# Designing a nanobody against a molybdopterin synthase subunit

The target is the molybdopterin synthase sulfur carrier subunit from Arenicella.

Target sequence: MIKVRLFAHLRELAGTDTLEIPIGVMRTTGDLLDGLTPYAPSALIEALDDQSAMISVDQRYAGWEAPLHDGAEVGILPPVSGG

Starting nanobody (both chains numbered sequentially): DVQLVESGGGLVQPGGSLRLSCAASGRTSSIELTGWFRQAPGKAREFVVAIDKDGSTLDAVSLEGRFTISRDNAKNTVYLQINSLRPEDTAVYYCASWVDDDDSDDGGGYDDTYWGQGTLVTVSS

Computed backbone of the complex, before any changes:
Amino acid sequence: MIKVRLFAHLRELAGTDTLEIPIGVMRTTGDLLDGLTPYAPSALIEALDDQSAMISVDQRYAGWEAPLHDGAEVGILPPVSGG
Amino acid sequence: DVQLVESGGGLVQPGGSLRLSCAASGRTSSIELTGWFRQAPGKAREFVVAIDKDGSTLDAVSLEGRFTISRDNAKNTVYLQINSLRPEDTAVYYCASWVDDDDSDDGGGYDDTYWGQGTLVTVSS
């Protein structure tokens, strides 16, 4: 199981502040969209589609090409804008 | 509309410590997440640490726990404590806040992000 923590407006898109999803065939954070799709509202998936969000693994910034392991805690932060 | 002002930067010796402050004003109750970034000369801006409105934090892997974020809600100020400073920590440190703008109709877009002006930290022997 992967615990996915959502921050800021992403919580509103998801309707919750956390999701638990099976690791299944996911190997990297780049696989998150596919892994989340069955468990998350489409509004959240659409917001994450361009991979502009910041991703953490086990409370450390990781990006979208980082390894995932079973039991990992993934954090998803909204992208910066205007900057 | 949120304004952020960083302070607390300066010249320090390796092994020293600094506490940076990010004072927020304006619509501070709408802040969902506040983070620190840094930009070394000639390098891209990189993520350091963030804290959400519930107190949950997120660190960059390369910082090895030397950076601690905290918040004083009474002062609308977020702090970054930097310990065991190294020359590679030399950078301009920026705070940024993600604000939930309920009067925006762009429901598929991002929250508004507000940036401070930056505060310079120089670590040299």
């Amino acid at each position: 199981m992967i615990k996915v923590r959502l921050f800021a407006h992403l919580r509103e898109l998801a309707g919750t502040d956390t999701l638990e999803i099976p690791i299944g065939v996911m190997r990297t954070t780049g696989d998150l969209l596919d892994g989340l799709t069955p468990y998350a509202p489409s509004a959240l998936i659409e917001a994450l589609d361009d991979q502009s969000a910041m991703i953490s693994v086990d409370q450390r910034y990781a990006g979208w090409e980082a390894p995932l392991h079973d039991g990992a805690e993934v954090g998803i932060l909204p992208p910066v804008s205007g900057g | 509309d949120v304004q952020l002002v960083e302070s607390g930067g300066g010249l320090v010796q390796p092994g020293g410590s600094l506490r940076l402050s990010c004072a927020a004003s304006g619509r501070t109750s709408s802040i969902e997440l506040t983070g620190w970034f840094r930009q070394a000369p000639g390098k891209a801006r990189e993520f350091v640490v963030a804290i959400d409105k519930d107190g949950s934090t997120l660190d960059a892997v390369s910082l090895e726990g030397r950076f601690t974020i905290s918040r004083d809600n009474a002062k609308n100020t977020v702090y970054l404590q930097i310990n065991s400073l190294r020359p590679e920590d030399t950078a301009v440190y920026y705070c940024a806040s993600w604000v939930d703008d309920d009067d925006s109709d762009d429901g598929g877009g991002y929250d508004d992000t507000y940036w401070g002006q930056g505060t310079l930290v120089t670590v040299s022997s």

Every structure and binding outcome here comes from computed interfaces, not from measurements.

## The loops facing target H9 and F7

Binder D111, in CDR3, packs against target H9 and hydrogen-bonds to it. What does D111T do?

Prediction: The variant ranks level with the start, which remains the working design. Threonine keeps both interactions, so the charge seems dispensable, while binder T113 loses a backbone hydrogen bond to target S81.

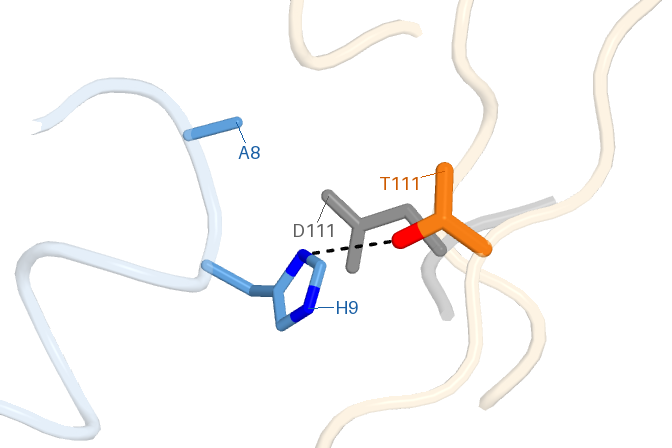
D111T beside target A8 and H9, with the old side chain gray, the new one orange and target residues blue. Throughout, dashed lines are the polar contacts of just the one model drawn; the text counts only contacts that most of the models share.

Binder Y110, also in CDR3, only grazes target H9 and S81. What follows from Y110G?

Prediction: The modelled interface is about as good, and Y110 stays. Glycine still brushes target H9, and salt bridges rearrange elsewhere. The ring apparently contributes little.

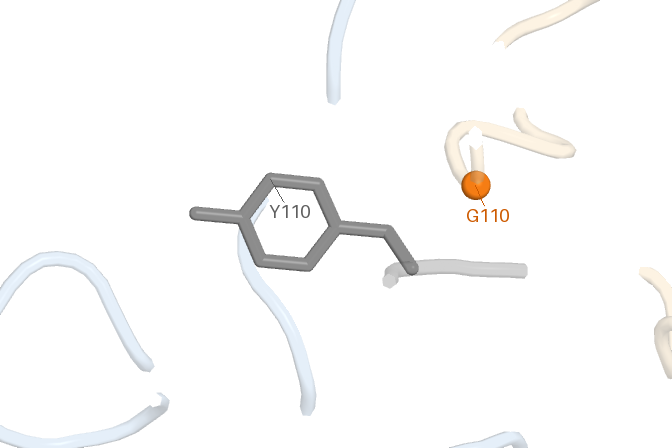
Y110G, with the old binder overlaid on the new pose and no target residue near enough to draw.

In CDR1, binder L33 rests against target F7 and L77. How does L33F fare?

Prediction: It ranks lower and is dropped. No reliable pose emerges, so crowding by the larger ring is only a guess.

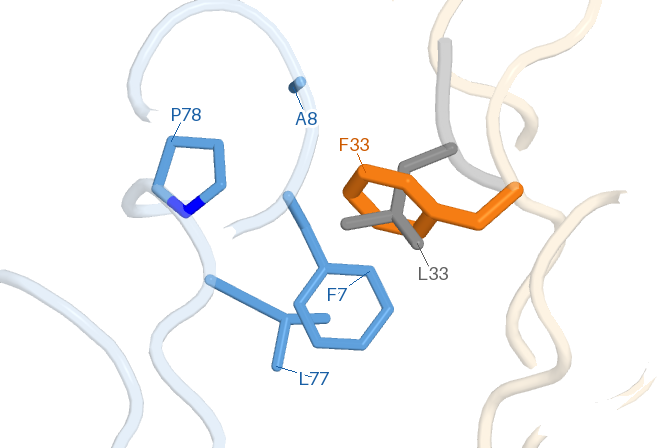
L33F with target F7, A8, L77 and P78.

## CDR2 and the surface around target Q59

Binder S56 makes only glancing contact with target R5. What happens with S56W?

Prediction: The substitution is expected to strengthen binding and joins the working design. Tryptophan lies against target R5, F7 and Q59, and the backbone of binder T57 gains a hydrogen bond to Q59. The broad ring probably covers surface that serine leaves exposed.

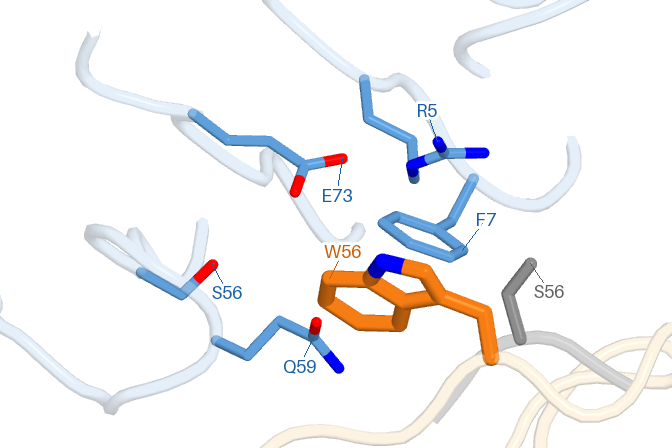
S56W with target R5, F7, S56, Q59 and E73.

Nearby, binder L58 contacts target S56, Q59, R60 and L77. What is the effect of L58Y?

Prediction: The modelled interface deteriorates, so leucine stays. The variant has no trustworthy pose from which to read a cause.

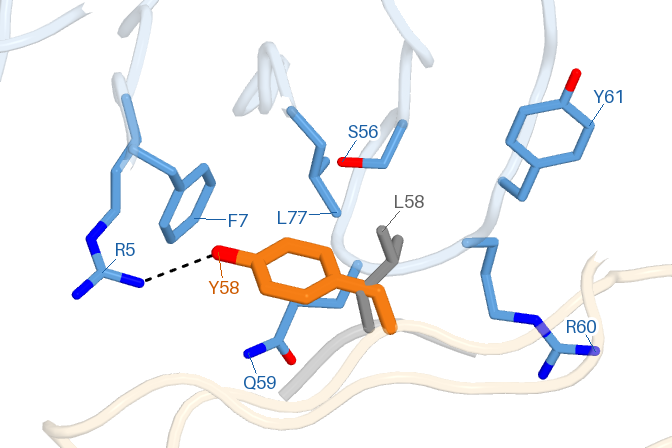
L58Y with target R5, F7, S56, Q59, R60, Y61 and L77.

## CDR3 and CDR2 across the binding site

With W56 present, binder D111 touches target A8 and H9, hydrogen-bonding to the H9 side chain and backbone. What does D111T do here?

Prediction: It is computed to stabilize the complex greatly and is carried forward. Threonine keeps those interactions and reaches target P78, plausibly through its methyl group, while binder W98 gains contact with target L77. The same substitution was neutral before S56W, so its value appears to depend on that background.

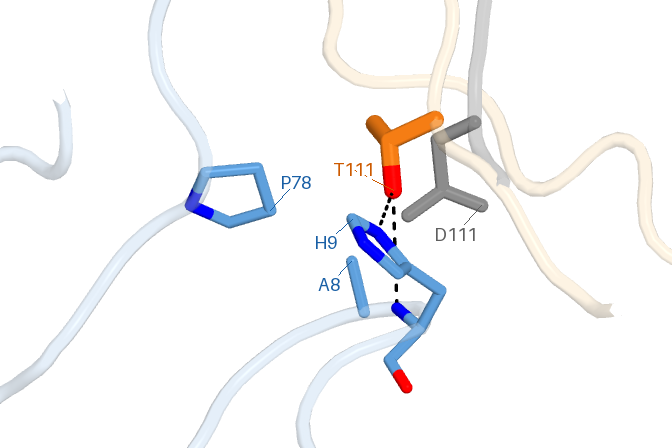
D111T with target A8, H9 and P78.

Binder K53, in CDR2, sits near the similarly charged target R11. What comes of K53G?

Prediction: The ranking hardly moves, and K53 remains. Glycine makes no lasting contact, and binder T113 loses a hydrogen bond to target S81. Any repulsion from lysine seems minor.

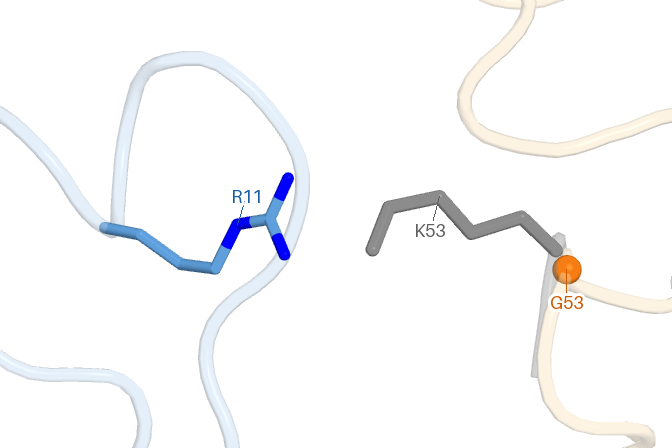
K53G beside target R11.

In CDR3, binder W98 spans target M54, L77, P78 and V80 and hydrogen-bonds to the P78 backbone. How does W98Y compare?

Prediction: The variant is predicted to bind much worse and is discarded. Tyrosine keeps only the P78 interactions, and binder L33 and T113 also lose contacts. The smaller ring likely cannot cover this hydrophobic patch.

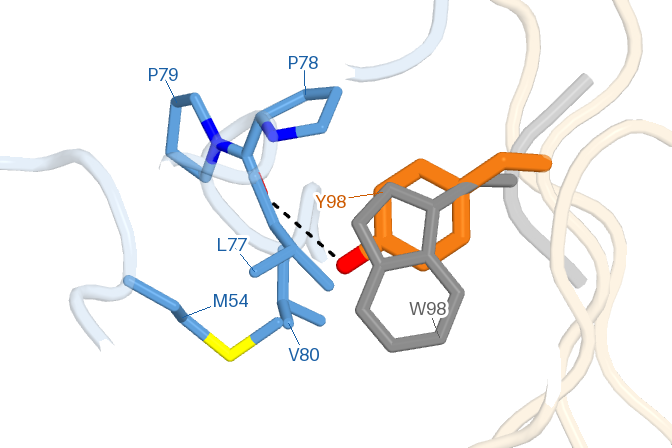
W98Y with target M54, L77, P78, P79 and V80.

Binder L58 now touches target S56, Q59, R60, Y61 and L77. What about L58T?

Prediction: It ranks lower, and the working design is unchanged. Residue 58 gains hydrogen bonds to the target backbone from Q59 to Y61 but packs only against Q59. Those bonds apparently do not replace leucine's close fit.

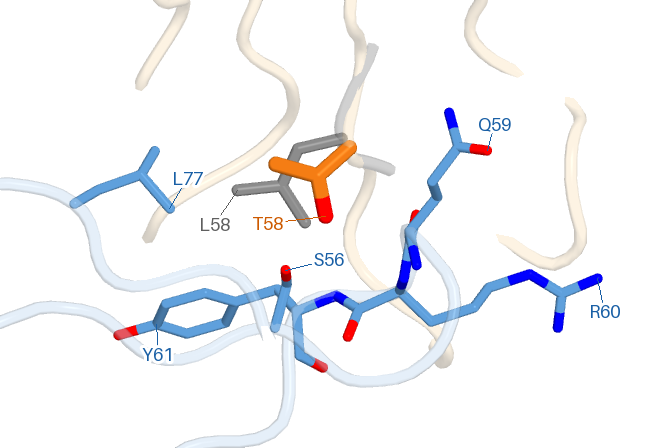
L58T with target S56, Q59, R60, Y61 and L77.

Binder T111 nestles against target A8, H9 and P78 and hydrogen-bonds to H9. What does T111S change?

Prediction: The modelled interface deteriorates sharply, so threonine stays. Serine retains a hydrogen bond to target H9 but loses the packing and the bond to its backbone. The missing methyl group probably both fills space and orients the hydroxyl.

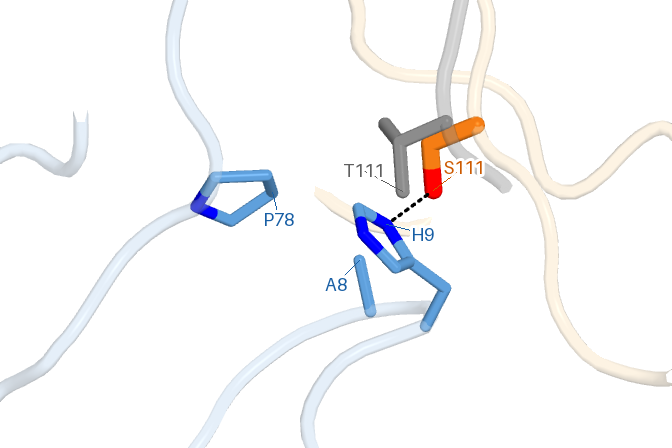
T111S with target A8, H9 and P78.

How does T111M fare against those same target residues?

Prediction: It is expected to weaken binding substantially and is set aside. Methionine touches target A8 and H9 but loses P78 and the hydrogen bonds. This site seems to need a compact side chain offering both packing and a polar group.

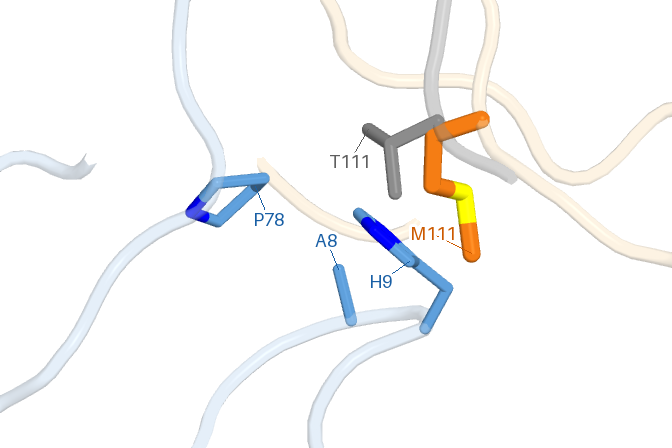
T111M with target A8, H9 and P78.

## CDR1 and the other loops around the site

Binder T57, in CDR2, hydrogen-bonds to target Q59 through its backbone and side chain. What results from T57L?

Prediction: The substitution is predicted to destabilize the complex and is not kept. Only the backbone bond survives, and binder W98 loses contact with target L77. The hydroxyl likely helps anchor this loop.

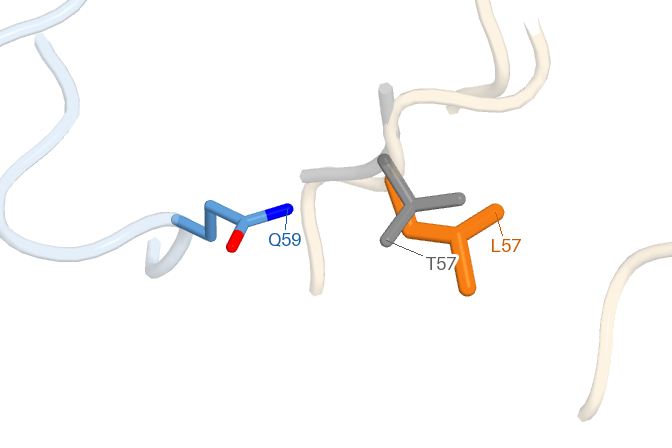
T57L beside target Q59.

Binder L33 still lies against target F7 and L77. What does L33A do?

Prediction: The variant ranks far lower, leaving leucine in place. Alanine makes no steady contact, and binder T111 loses its hold on target A8 and the H9 backbone. Since phenylalanine also ranks lower, leucine's size and shape seem to suit this hydrophobic spot.

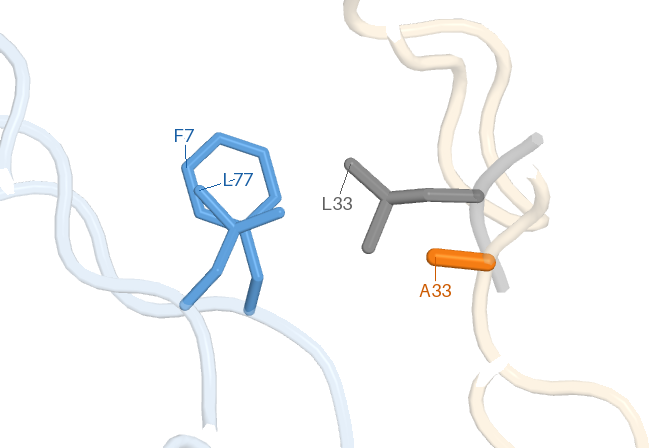
L33A with target F7 and L77.

Next door, binder E32 touches target A8 and forms a salt bridge with target R11. What follows from E32L?

Prediction: Modelled binding weakens markedly, and the variant is dropped. Leucine keeps the A8 contact without the salt bridge, while binder T111 loses contacts with target A8, P78 and the H9 backbone. A nonpolar side chain here may unsettle the neighbouring CDR3.

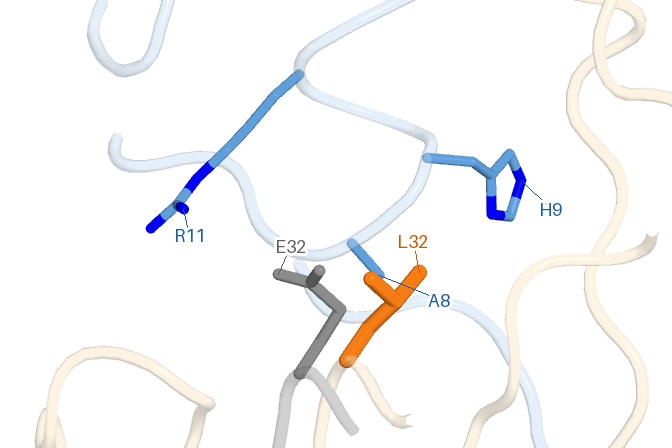
E32L with target A8, H9 and R11.

Binder Y110 only skims target H9. What is the effect of Y110V?

Prediction: The modelled interface is essentially unchanged, and tyrosine stays. Valine also just brushes target H9. Together with the glycine variant, this suggests a tolerant position.

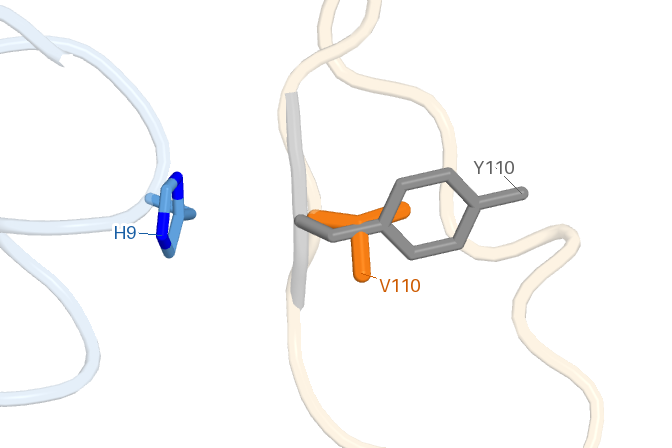
Y110V beside target H9.

Binder L58 contacts target S56, L77 and the stretch from Q59 to Y61. How does L58F compare?

Prediction: It is predicted to bind far worse and is not adopted. Phenylalanine loses target R60 and Y61, and binder W98 loses target L77. With tyrosine and threonine also ranking lower, leucine's shape seems to matter more than hydrophobicity alone.

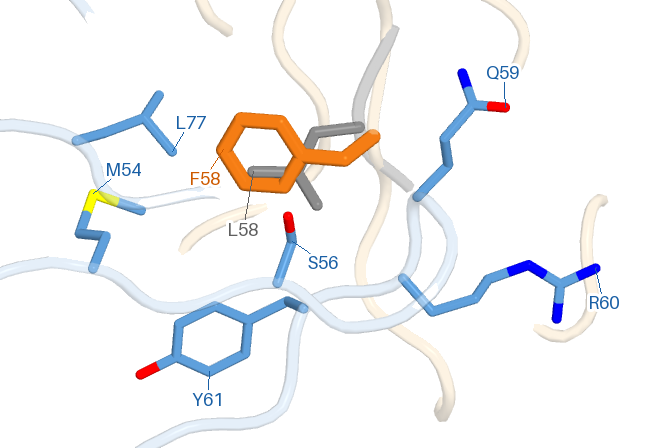
L58F with target M54, S56, Q59, R60, Y61 and L77.

Binder E32 retains its contact with target A8 and its salt bridge to target R11. What happens with E32Q?

Prediction: The modelled interface improves, and Q32 enters the working design. Glutamine keeps the A8 contact, while binder D100 now touches target A8 and hydrogen-bonds to the H9 backbone. Both glutamine and leucine give up the salt bridge, so its loss cannot by itself explain E32L. A neutral polar group may simply suit the adjacent, acidic CDR3 better.

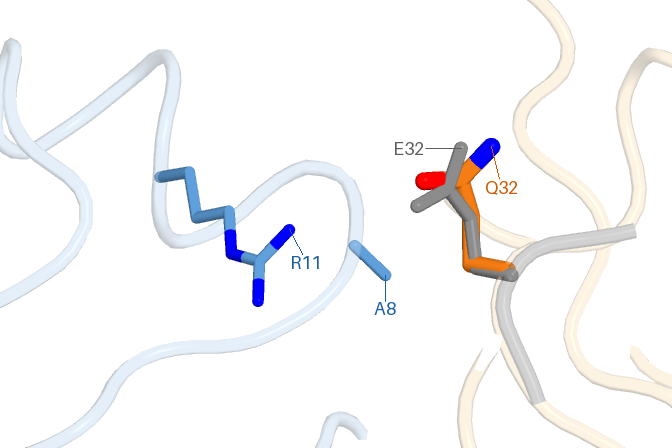
E32Q with target A8 and R11.

Binder G108, in CDR3, has no consistent target contact. What does G108S do?

Prediction: The variant ranks about the same, so glycine stays. Serine only grazes target E12 and L13, probably too lightly to matter.

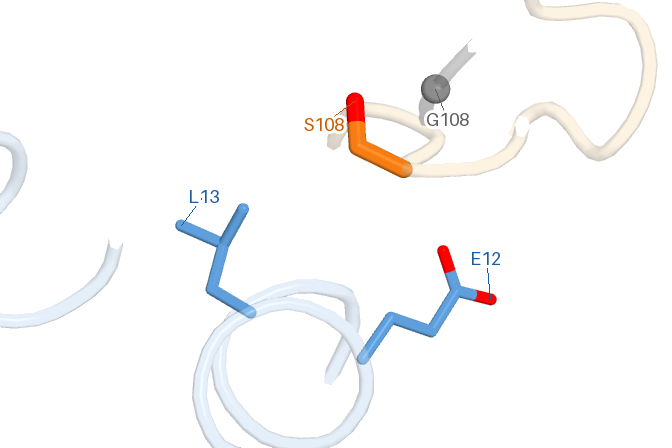
G108S with target E12 and L13.

## The whole interface

The best design carries E32Q, S56W and D111T. It ranks far higher than the start, and its interface is predicted with confidence.

Final sequence: DVQLVESGGGLVQPGGSLRLSCAASGRTSSIQLTGWFRQAPGKAREFVVAIDKDGWTLDAVSLEGRFTISRDNAKNTVYLQINSLRPEDTAVYYCASWVDDDDSDDGGGYTDTYWGQGTLVTVSS

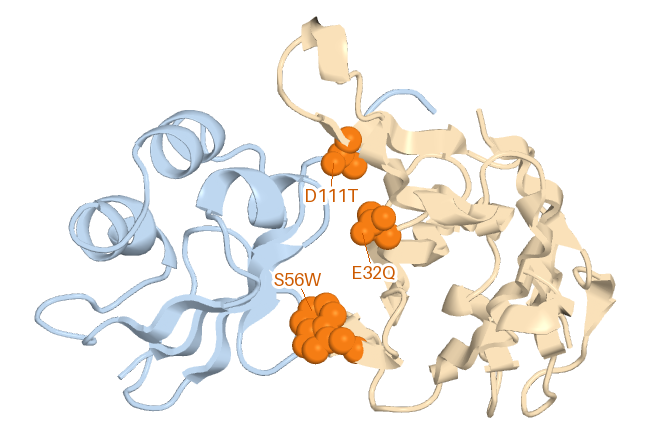
The final complex, with the target pale blue, the binder pale orange and the substituted side chains as orange spheres.

The predictions favor closely fitted hydrophobic side chains over the target's F7, M54 and L77 surface. On the binder, that means leucine at 33 and 58, tryptophan at 56 to cover target R5, F7 and Q59, and tryptophan at 98 to extend onto target P78 and V80.

Around target A8 and H9, they favor neutral polar residues: glutamine at binder position 32 and, with W56 present, threonine at 111. Binder T57 is preferred to leucine beside target Q59. Other contacts appear in the model but go untested: binder D52 pairs with target R11, F37 and F47 cover target M54, and T113 and W115 hold the target's tail from V80 onward.

The predictions argue against aromatic or smaller residues at binder positions 33 and 58, a smaller ring at 98, serine or methionine at 111, and leucine at 32. Positions 53, 108 and 110 tolerate the substitutions tried but gain nothing from them.